Designing a minibinder against a beta-1,3-N-acetylglucosaminyltransferase family protein

The target was a beta-1,3-N-acetylglucosaminyltransferase family protein from the IRL clade.

Target sequence: MSSIFKLLSLTVFLALVFQAYGMCTLSDISIKHYETHDFAHGMPVWRVSITNNCGCPQSQVKLNCTGFQSYIGIDQALLAVSDTECLVKQGAPIPAAQSVFFRYAWLPKFKFEPISSKIGCT

Starting binder sequence: HLSPGEQAAEEAAQKYEDTVEQIETVISVSRKRLKKLKRLIKAKGGKPKFIRKARRIERAFNRAKKLPPSQRVLNRLQAIYMRIVALEAEVKNN

This is the structural model for those sequences.
């Protein structure tokens, strides 16, 4: 077996091992705020991105929303808000490298933290 | 691996840092809006009642932003921001 075949075989095996050992984790969900410079009833409006930074889809993504308030409503298809948790995209997958965006109005910014997800590596 | 006491201390430090960042955001937004309010009062003729109200708010803001960071200070700064917004609306309507 040539050295090239051995190297290619090892490369494919390592890629499969990385996928099999869960290269995706909940910590690959990142959340960022952007200034919109818009105001709703005197409250600044923030745009939030929720990004899945891993190579596998993540579904049933939930955030800690304890104490979250907004002067404007949020489309439930993007973020379903309850007293303690928020459900992203009604539990639908966020594909690899994709983002979900929503806006809210409050001062100060709220710190959303991912609490659970279902990782859909093949 | 952190012990329960070490984990509690790390969580407390993180919450403190989050509160500091939130306070800094409220201060930054409030400072900008207070400057706009002062310009609006002047543009509307500089009525003494509005100047006095803005000065009282600015004094409260300056006192509050000097306090050590805490949730209570954050809540106070948020309330002061809402006073800026309310006075701005009053000035626009008069």
């Amino acid at each position: 077996m040539s050295s090239i075949f051995k190297l290619l075989s090892l490369t494919v095996f390592l890629a499969l091992v990385f996928q099999a050992y869960g290269m995706c984790t909940l910590s690959d969900i990142s959340i960022k705020h952007y200034e919109t410079h818009d105001f709703a009833h005197g409250m600044p409006v923030w745009r939030v991105s929720i990004t899945n930074n891993c190579g596998c889809p993540q579904s049933q993504v939930k955030l800690n929303c304890t104490g979250f308030q907004s002067y404007i409503g949020i489309d439930q298809a993007l973020l379903a808000v309850s007293d303690t948790e928020c459900l992203v995209k009604q539990g639908a997958p966020i594909p690899a490298a994709q983002s979900v965006f929503f806006r809210y109005a409050w001062l100060p910014k709220f710190k959303f933290e991912p609490i659970s997800s279902k990782i859909g590596c093949t | 691996h952190l012990s329960p006491g070490e984990q509690a201390a790390e969580e407390a430090a993180q919450k403190y840092e989050d509160t500091v960042e939130q306070i800094e955001t409220v201060i930054s937004v409030s400072r900008k809006r207070l400057k706009k309010l002062k310009r609006l009062i002047k543009a509307k003729g500089g009525k003494p009642k509005f100047i006095r109200k803005a000065r009282r708010i600015e004094r409260a803001f300056n006192r509050a932003k000097k306090l050590p960071p805490s949730q209570r200070v954050l809540n106070r700064l948020q309330a002061i921001y809402m006073r800026i917004v309310a006075l701005e609306a009053e000035v626009k309507n008069n």

All structures and binding effects here were computed rather than measured, so experiments might show something different.

The first round made the swap Gln22Val in helix 1 of the binder. With this change, binding to the target would probably be compromised. A long polar side chain became a short, branched hydrophobic one, but neither version of the binder could be placed on the target with confidence, so no contact explained the loss. The starting sequence remained the working design.

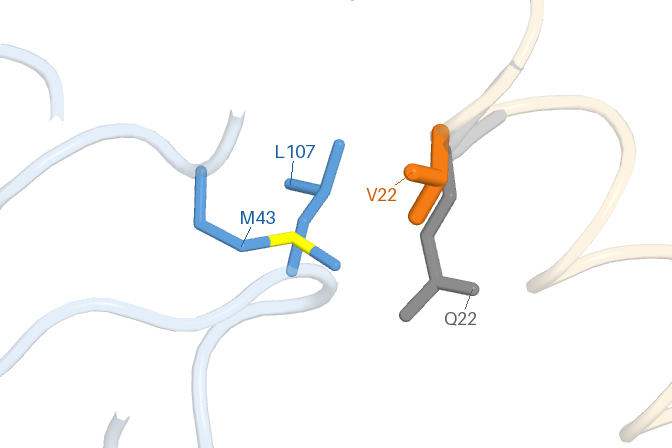
Gln22Val near target Met43 and Leu107, with the old binder laid onto the new pose, the old side chain gray, the new one orange and the target residues blue. In every panel, a dashed line is a polar contact in that particular model; the description keeps to bonds found in a majority of the models.

Round 2 tried Val85Ala in helix 3. For this variant, the predicted strength of binding shrank. Alanine suits a helix well but offers less hydrophobic surface than valine. With no reliable model of either complex, the cause of the decline stayed open, and Val85 was kept.

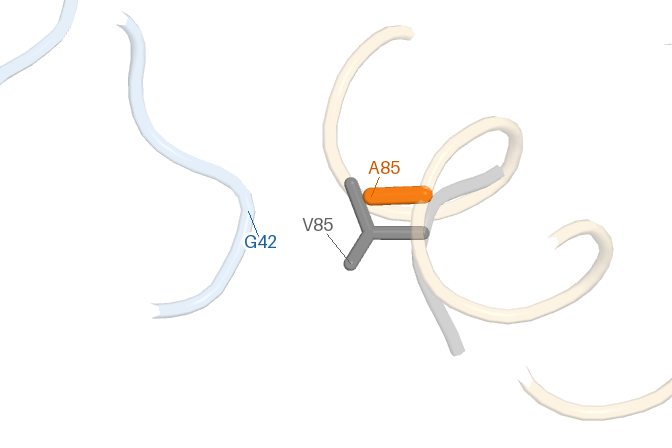
Val85Ala, shown with target Gly42.

Round 3 made Met82Phe, also in helix 3, and binding was likely to be far better. The binder now had a credible position on the target, with Phe82 resting against target Met43 and Trp106. A rigid aromatic ring pairs well with both a methionine sulfur and a tryptophan ring, and it probably anchored the helix in a way that flexible methionine could not. This variant became the working design.

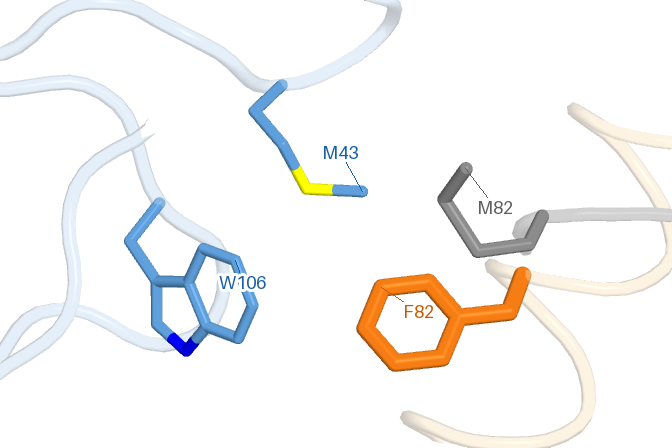
Met82Phe, shown with target Met43 and Trp106.

Round 4 combined Arg33Leu/Phe82Met. If these swaps were made, binding would probably be severely compromised. Binder Arg33 had only grazed target Phe39 and Gly42, while Phe82 had lain against target Met43 and Trp106. The variant had no dependable placement. Since round 3 had isolated the difference between methionine and phenylalanine at position 82, losing the ring was probably enough to explain the result, and the effect of Leu33 remained unknown. Neither swap was kept.

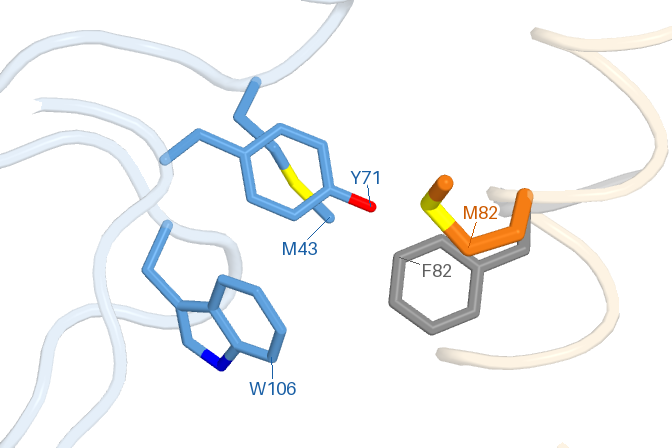
Phe82Met, shown with target Met43, Tyr71 and Trp106.

Round 5 put Val29Glu/Arg33Glu into helix 1. The predicted strength of binding shrank sharply. Binder Val29 had been in contact with target Leu107, and Arg33 had brushed target Phe39 and Gly42, but with the two glutamates the complex could not be modelled reliably. Burying a charge beside leucine is costly, and the nearby target Glu35 may have repelled the new acids. The shares of the two swaps could not be separated, and both were dropped.

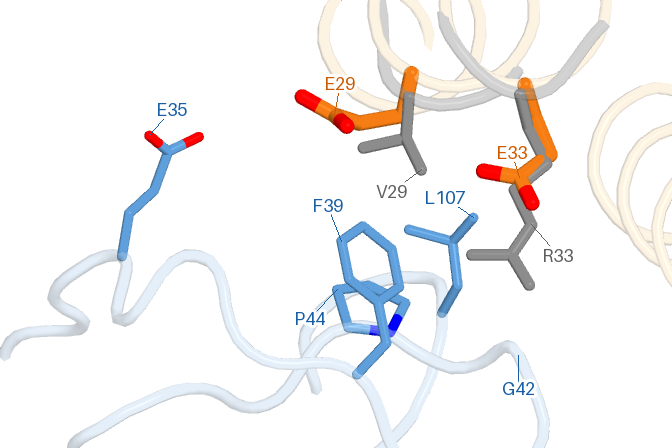
Val29Glu/Arg33Glu laid onto the earlier design's pose, with target Glu35, Phe39, Gly42, Pro44 and Leu107.

Round 6 tried Phe82Val, with which binding was likely to be far poorer. The binder took up a different pose, in which Val82 touched target Gly55 instead of Met43 and Trp106. Valine is hydrophobic, but it was probably too short to fill the space the ring had occupied, so hydrophobic character alone did not seem sufficient. The working design kept Phe82.

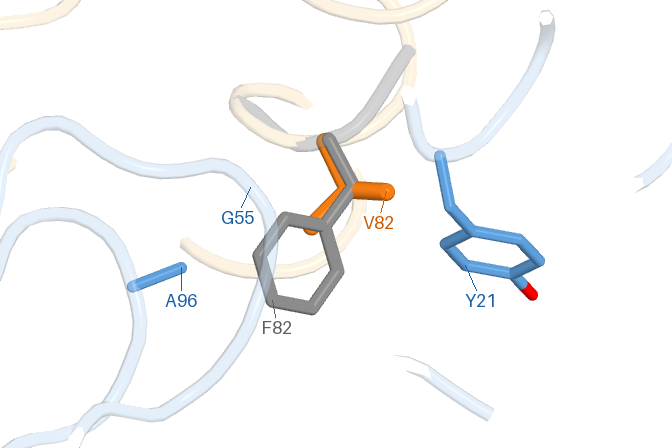
Phe82Val, with the old binder laid onto the new pose and target Tyr21, Gly55 and Ala96 drawn.

Round 7 changed two neighbors, Tyr81Val/Phe82Tyr. If both swaps were made, binding would probably be badly compromised. Binder Tyr81 had hydrogen bonded to the backbone of target Gly42 and leaned on target Met43 and Leu107, while Phe82 met target Met43 and Trp106. No convincing arrangement emerged for the variant. Valine removed both ring and hydroxyl at 81, and tyrosine brought a polar group to a hydrophobic contact at 82. Either could have done the damage, and neither was carried forward.

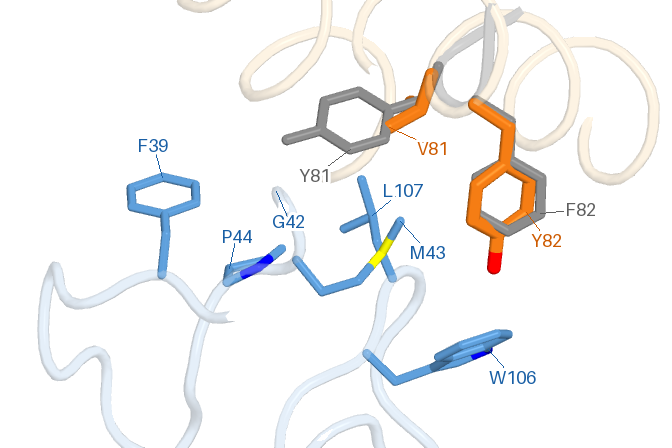
Tyr81Val/Phe82Tyr laid onto the earlier design's pose, with target residues including Gly42, Met43, Trp106 and Leu107.

Round 8 made Val29Tyr in helix 1. For this variant, the predicted strength of binding grew. Valine had reached only target Leu107. Tyrosine kept that contact, extended across target Phe39, Pro44 and Trp46, and formed a hydrogen bond with target Glu35. An aromatic ring with a polar tip appeared well matched to a hydrophobic patch bordered by an acid. Binder Gln78 lost its packing against target Pro108, apparently an affordable price, and Tyr29 joined the working design.

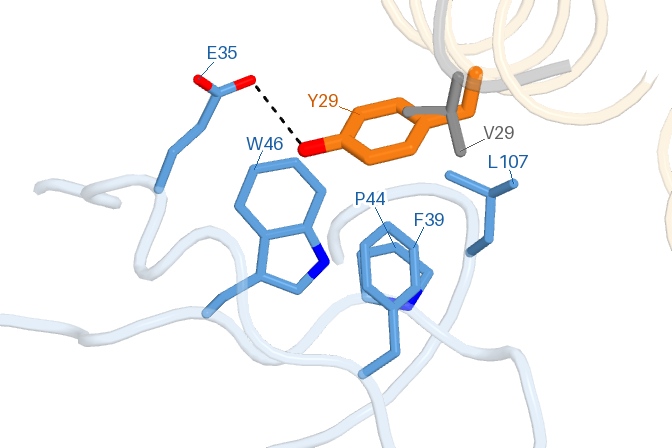
Val29Tyr, shown with target Glu35, Phe39, Pro44, Trp46 and Leu107.

Round 9 tried Tyr81Phe, and binding was likely to be poorer. The ring still sat against target Met43 and Leu107, but without the hydroxyl its hydrogen bond to the backbone of target Gly42 was gone. Binder Arg33 picked up a hydrogen bond to the same glycine's backbone, which did not seem to compensate. Because the two side chains differ only by that hydroxyl, the comparison suggested that the group contributed in its own right. Tyr81 stayed.

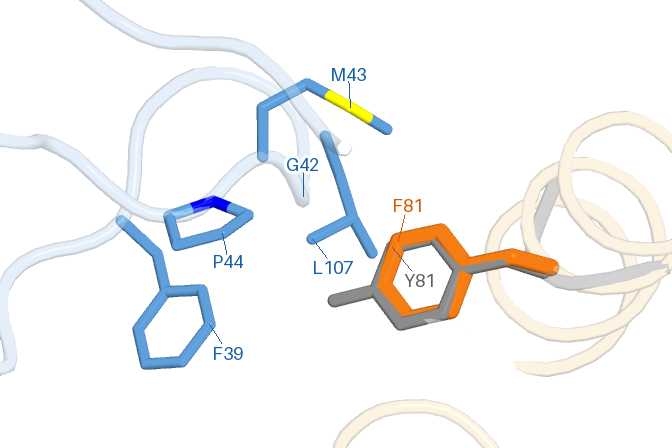
Tyr81Phe, shown with target Phe39, Gly42, Met43, Pro44 and Leu107.

Round 10 paired swaps in helices 1 and 3, Thr25Ile/Asn75Asp. With these, binding would probably be improved. Binder Thr25 had rested on target Trp46, whereas Ile25 made only light contact with target Trp46, Leu107 and Lys109. Position 75 had no lasting contact with the target in either form. Elsewhere, binder Gln22 gained packing against target Lys109, and binder Gln78 regained it against target Pro108. The helices may have settled more favorably, but neither swap could be credited alone. Both entered the working design.

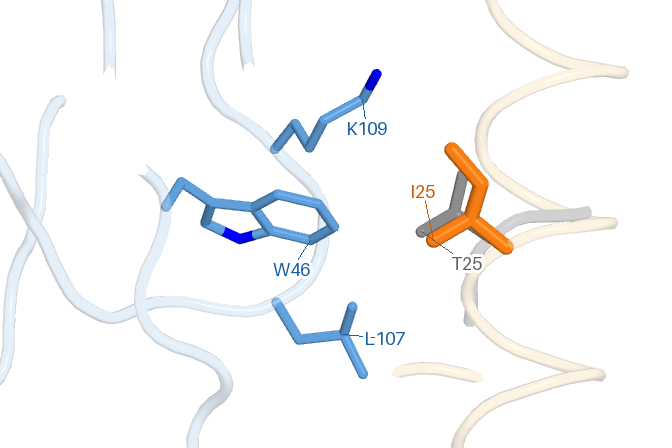
Thr25Ile, shown with target Trp46, Leu107 and Lys109.

Round 11 tried Ile25Leu. The predicted strength of binding persisted at about the same level. Leucine sat more firmly against target Trp46, Leu107 and Lys109 and also reached Pro108. However, binder Gln22 lost its packing on target Lys109, as did binder Gln78 on target Pro108. The local gain seemed to be offset by these losses, a reminder to look beyond the swapped residue. Ile25 was retained.

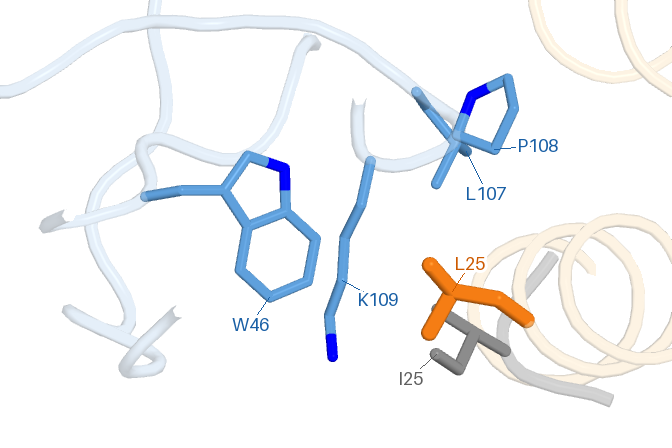
Ile25Leu, shown with target Trp46, Leu107, Pro108 and Lys109.

Round 12 introduced Arg33Trp/Leu74Trp, with which binding was likely to be much poorer. Binder Arg33 had skimmed target Phe39 and Gly42, and Leu74 in helix 3 had lain against target Pro108. After the swaps, the binder's position became uncertain. One or both tryptophans may have been too bulky to let the helices seat, though the pair could not show which. The working design was unchanged.

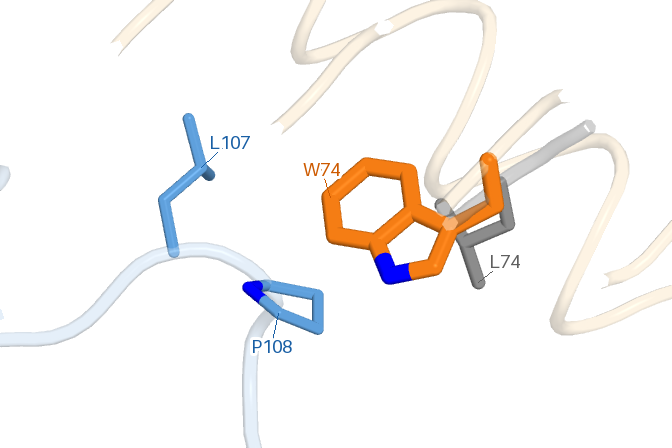
Leu74Trp, shown with target Leu107 and Pro108.

Round 13 tried Ile84Ala in helix 3. If this swap were made, binding would probably be almost untouched. Neither side chain made a consistent contact with the target, which plausibly explained why trimming it mattered so little, even this close to binder Tyr81 and Phe82. Binder Arg33 gained a hydrogen bond to the backbone of target Gly42 without evident net benefit. Ile84 stayed in place.

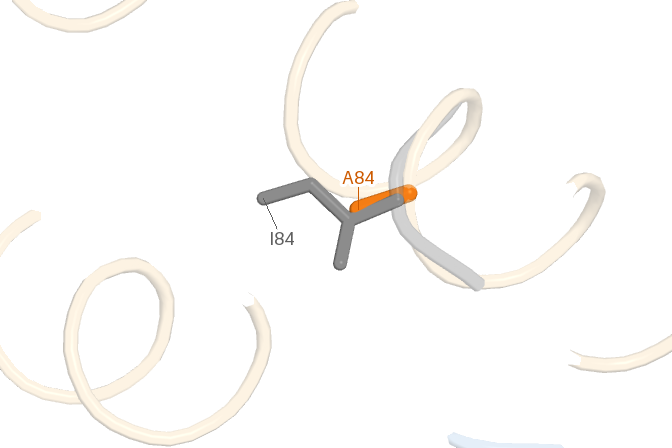
Ile84Ala, with no target residue close enough to be drawn.

Round 14 made Glu21Asp in helix 1. For this variant, the computed strength of binding held roughly steady. Glutamate had formed a salt bridge with target Lys109, and aspartate, one carbon shorter, did not maintain it. Meanwhile binder Gln78 gained packing against target Leu107. Either that made up the difference or the salt bridge was worth little, as is common for charge pairs exposed to water. Glu21 was kept.

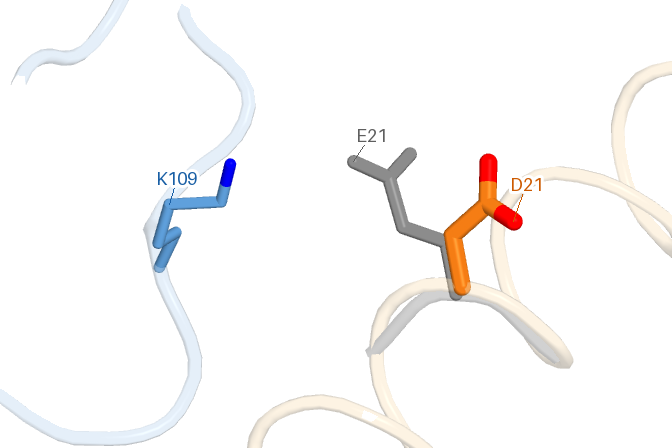
Glu21Asp, shown with target Lys109.

Round 15 tried Leu74Val, and binding was likely to be comparable. The smaller valine still reached target Pro108, which may have been all this position needed to do. Binder Gln22 lost its packing and backbone hydrogen bond with target Lys109, and binder Gln78 lost its packing on target Pro108. The contacts did not explain why those losses cost so little. Leu74 remained.

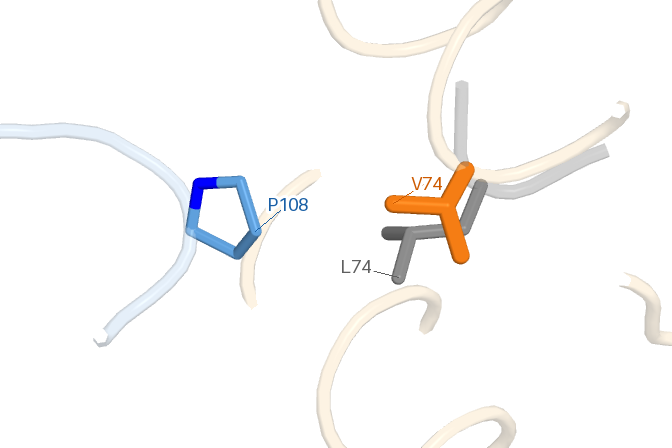
Leu74Val, shown with target Pro108.

Round 16 put Val26Trp into helix 1. With this swap, binding would probably be heavily compromised. Valine had nestled against target Leu107 and Pro108, and with tryptophan there was no trustworthy model of the complex. The helix probably ran too close to this target loop to accommodate so large a side chain. The working design kept Val26.

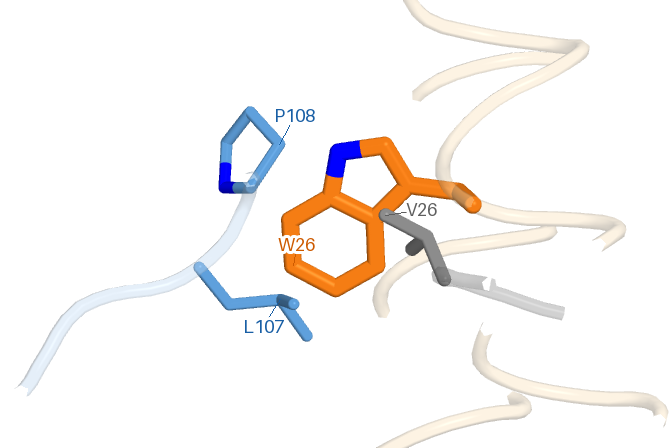
Val26Trp, shown with target Leu107 and Pro108.

Round 17 tried Gln22Trp. For this variant, the predicted strength of binding shrank. Glutamine had lain along target Pro108 and Lys109 and hydrogen bonded to the Lys109 backbone. Tryptophan kept the Pro108 contact and reached target Lys111, but gave up Lys109. Similar losses had been tolerated in round 15, so the missing bond was unlikely to be the whole explanation, and the ring may also have fitted the loop less well. The swap was set aside.

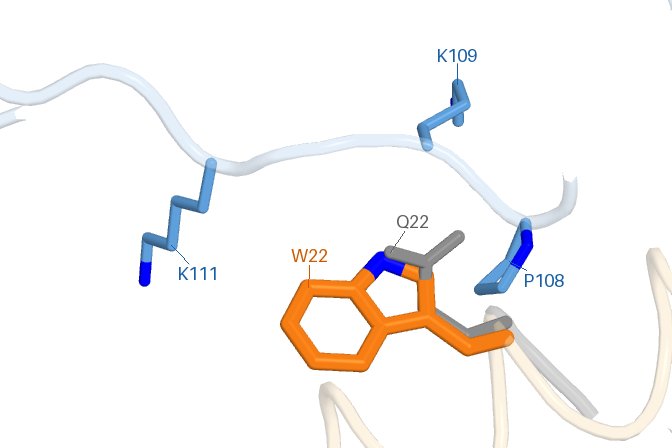
Gln22Trp, shown with target Pro108, Lys109 and Lys111.

Round 18 combined Gln22Met/Tyr81Arg, and binding was likely to be far poorer. The variant could not be positioned reliably. Methionine lacked the amide with which binder Gln22 had bonded to the backbone of target Lys109. Arginine put a flexible, charged side chain where binder Tyr81 had covered target Met43 and Leu107 and bonded to Gly42. Both were plausible costs, neither was isolated, and the working design stayed as it was.

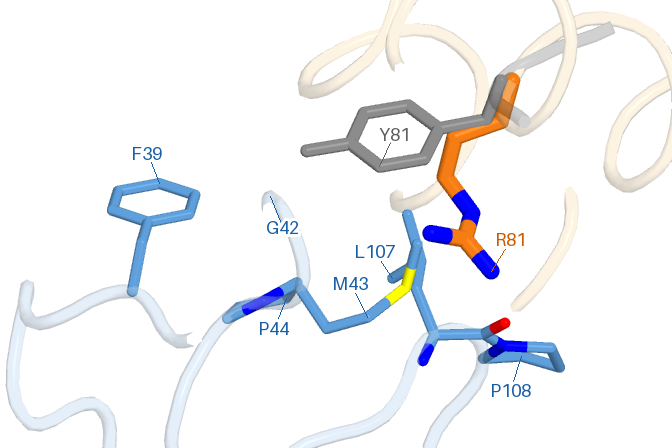
Tyr81Arg laid onto the earlier design's pose, with target residues including Gly42, Met43, Leu107 and Pro108.

Round 19 tried Leu74Tyr. The predicted strength of binding shrank greatly. Tyrosine touched target Pro108 just as leucine had, so the contacts did not account for the drop. Since valine had been tolerated and tryptophan had been part of a much poorer pair, a reasonable inference was that large aromatic side chains fitted badly here. Leu74 was kept.

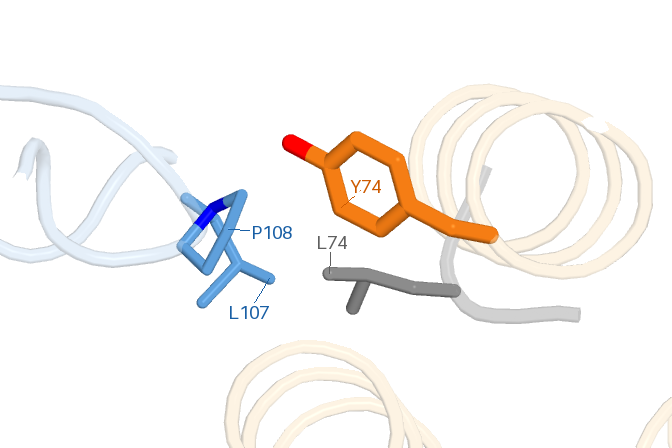
Leu74Tyr, shown with target Leu107 and Pro108.

The best design overall was the one reached in round 10, carrying Thr25Ile/Val29Tyr/Asn75Asp/Met82Phe. It was predicted to bind far better than the starting binder, and its interface was modelled with confidence.

Final binder sequence: HLSPGEQAAEEAAQKYEDTVEQIEIVISYSRKRLKKLKRLIKAKGGKPKFIRKARRIERAFNRAKKLPPSQRVLDRLQAIYFRIVALEAEVKNN

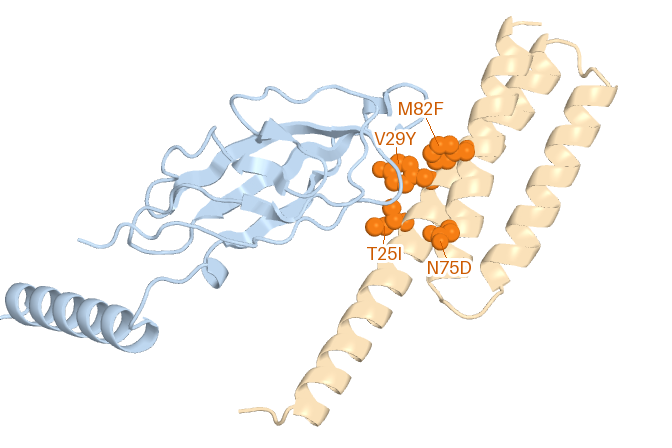
The whole final complex, with the target pale blue, the binder pale orange and the side chains that differ from the start shown as orange spheres.

The predictions favored a binder that used helices 1 and 3 to cover a largely hydrophobic target surface, formed by Phe39, Met43, Pro44 and Trp46 together with loop residues Trp106, Leu107 and Pro108. Three aromatic binder residues had the clearest support. Position 82 called for phenylalanine against target Met43 and Trp106, with methionine and valine far behind. Positions 29 and 81 favored tyrosine, whose ring covered hydrophobic surface while its hydroxyl reached target Glu35 or the Gly42 backbone, respectively.

Around target Leu107 and Pro108, the predictions favored modest aliphatic side chains on the binder: valine at 26, leucine or valine at 74, and isoleucine or leucine at 25. Glutamine was preferred at 22, and valine, which lay against target Gly42, at 85. Binder Gln78 bonded to the backbone of target Leu107, and binder Asp18 formed a salt bridge with target Lys111, though neither was varied. The salt bridge from binder Glu21 and the bulk of binder Ile84 appeared dispensable.

The changes to avoid, according to the predictions, were replacing the binder's Phe82, removing the Tyr81 hydroxyl, and placing large aromatic rings at 22, 26 or 74. Glutamates at 29 and 33 were also strongly disfavored when introduced together.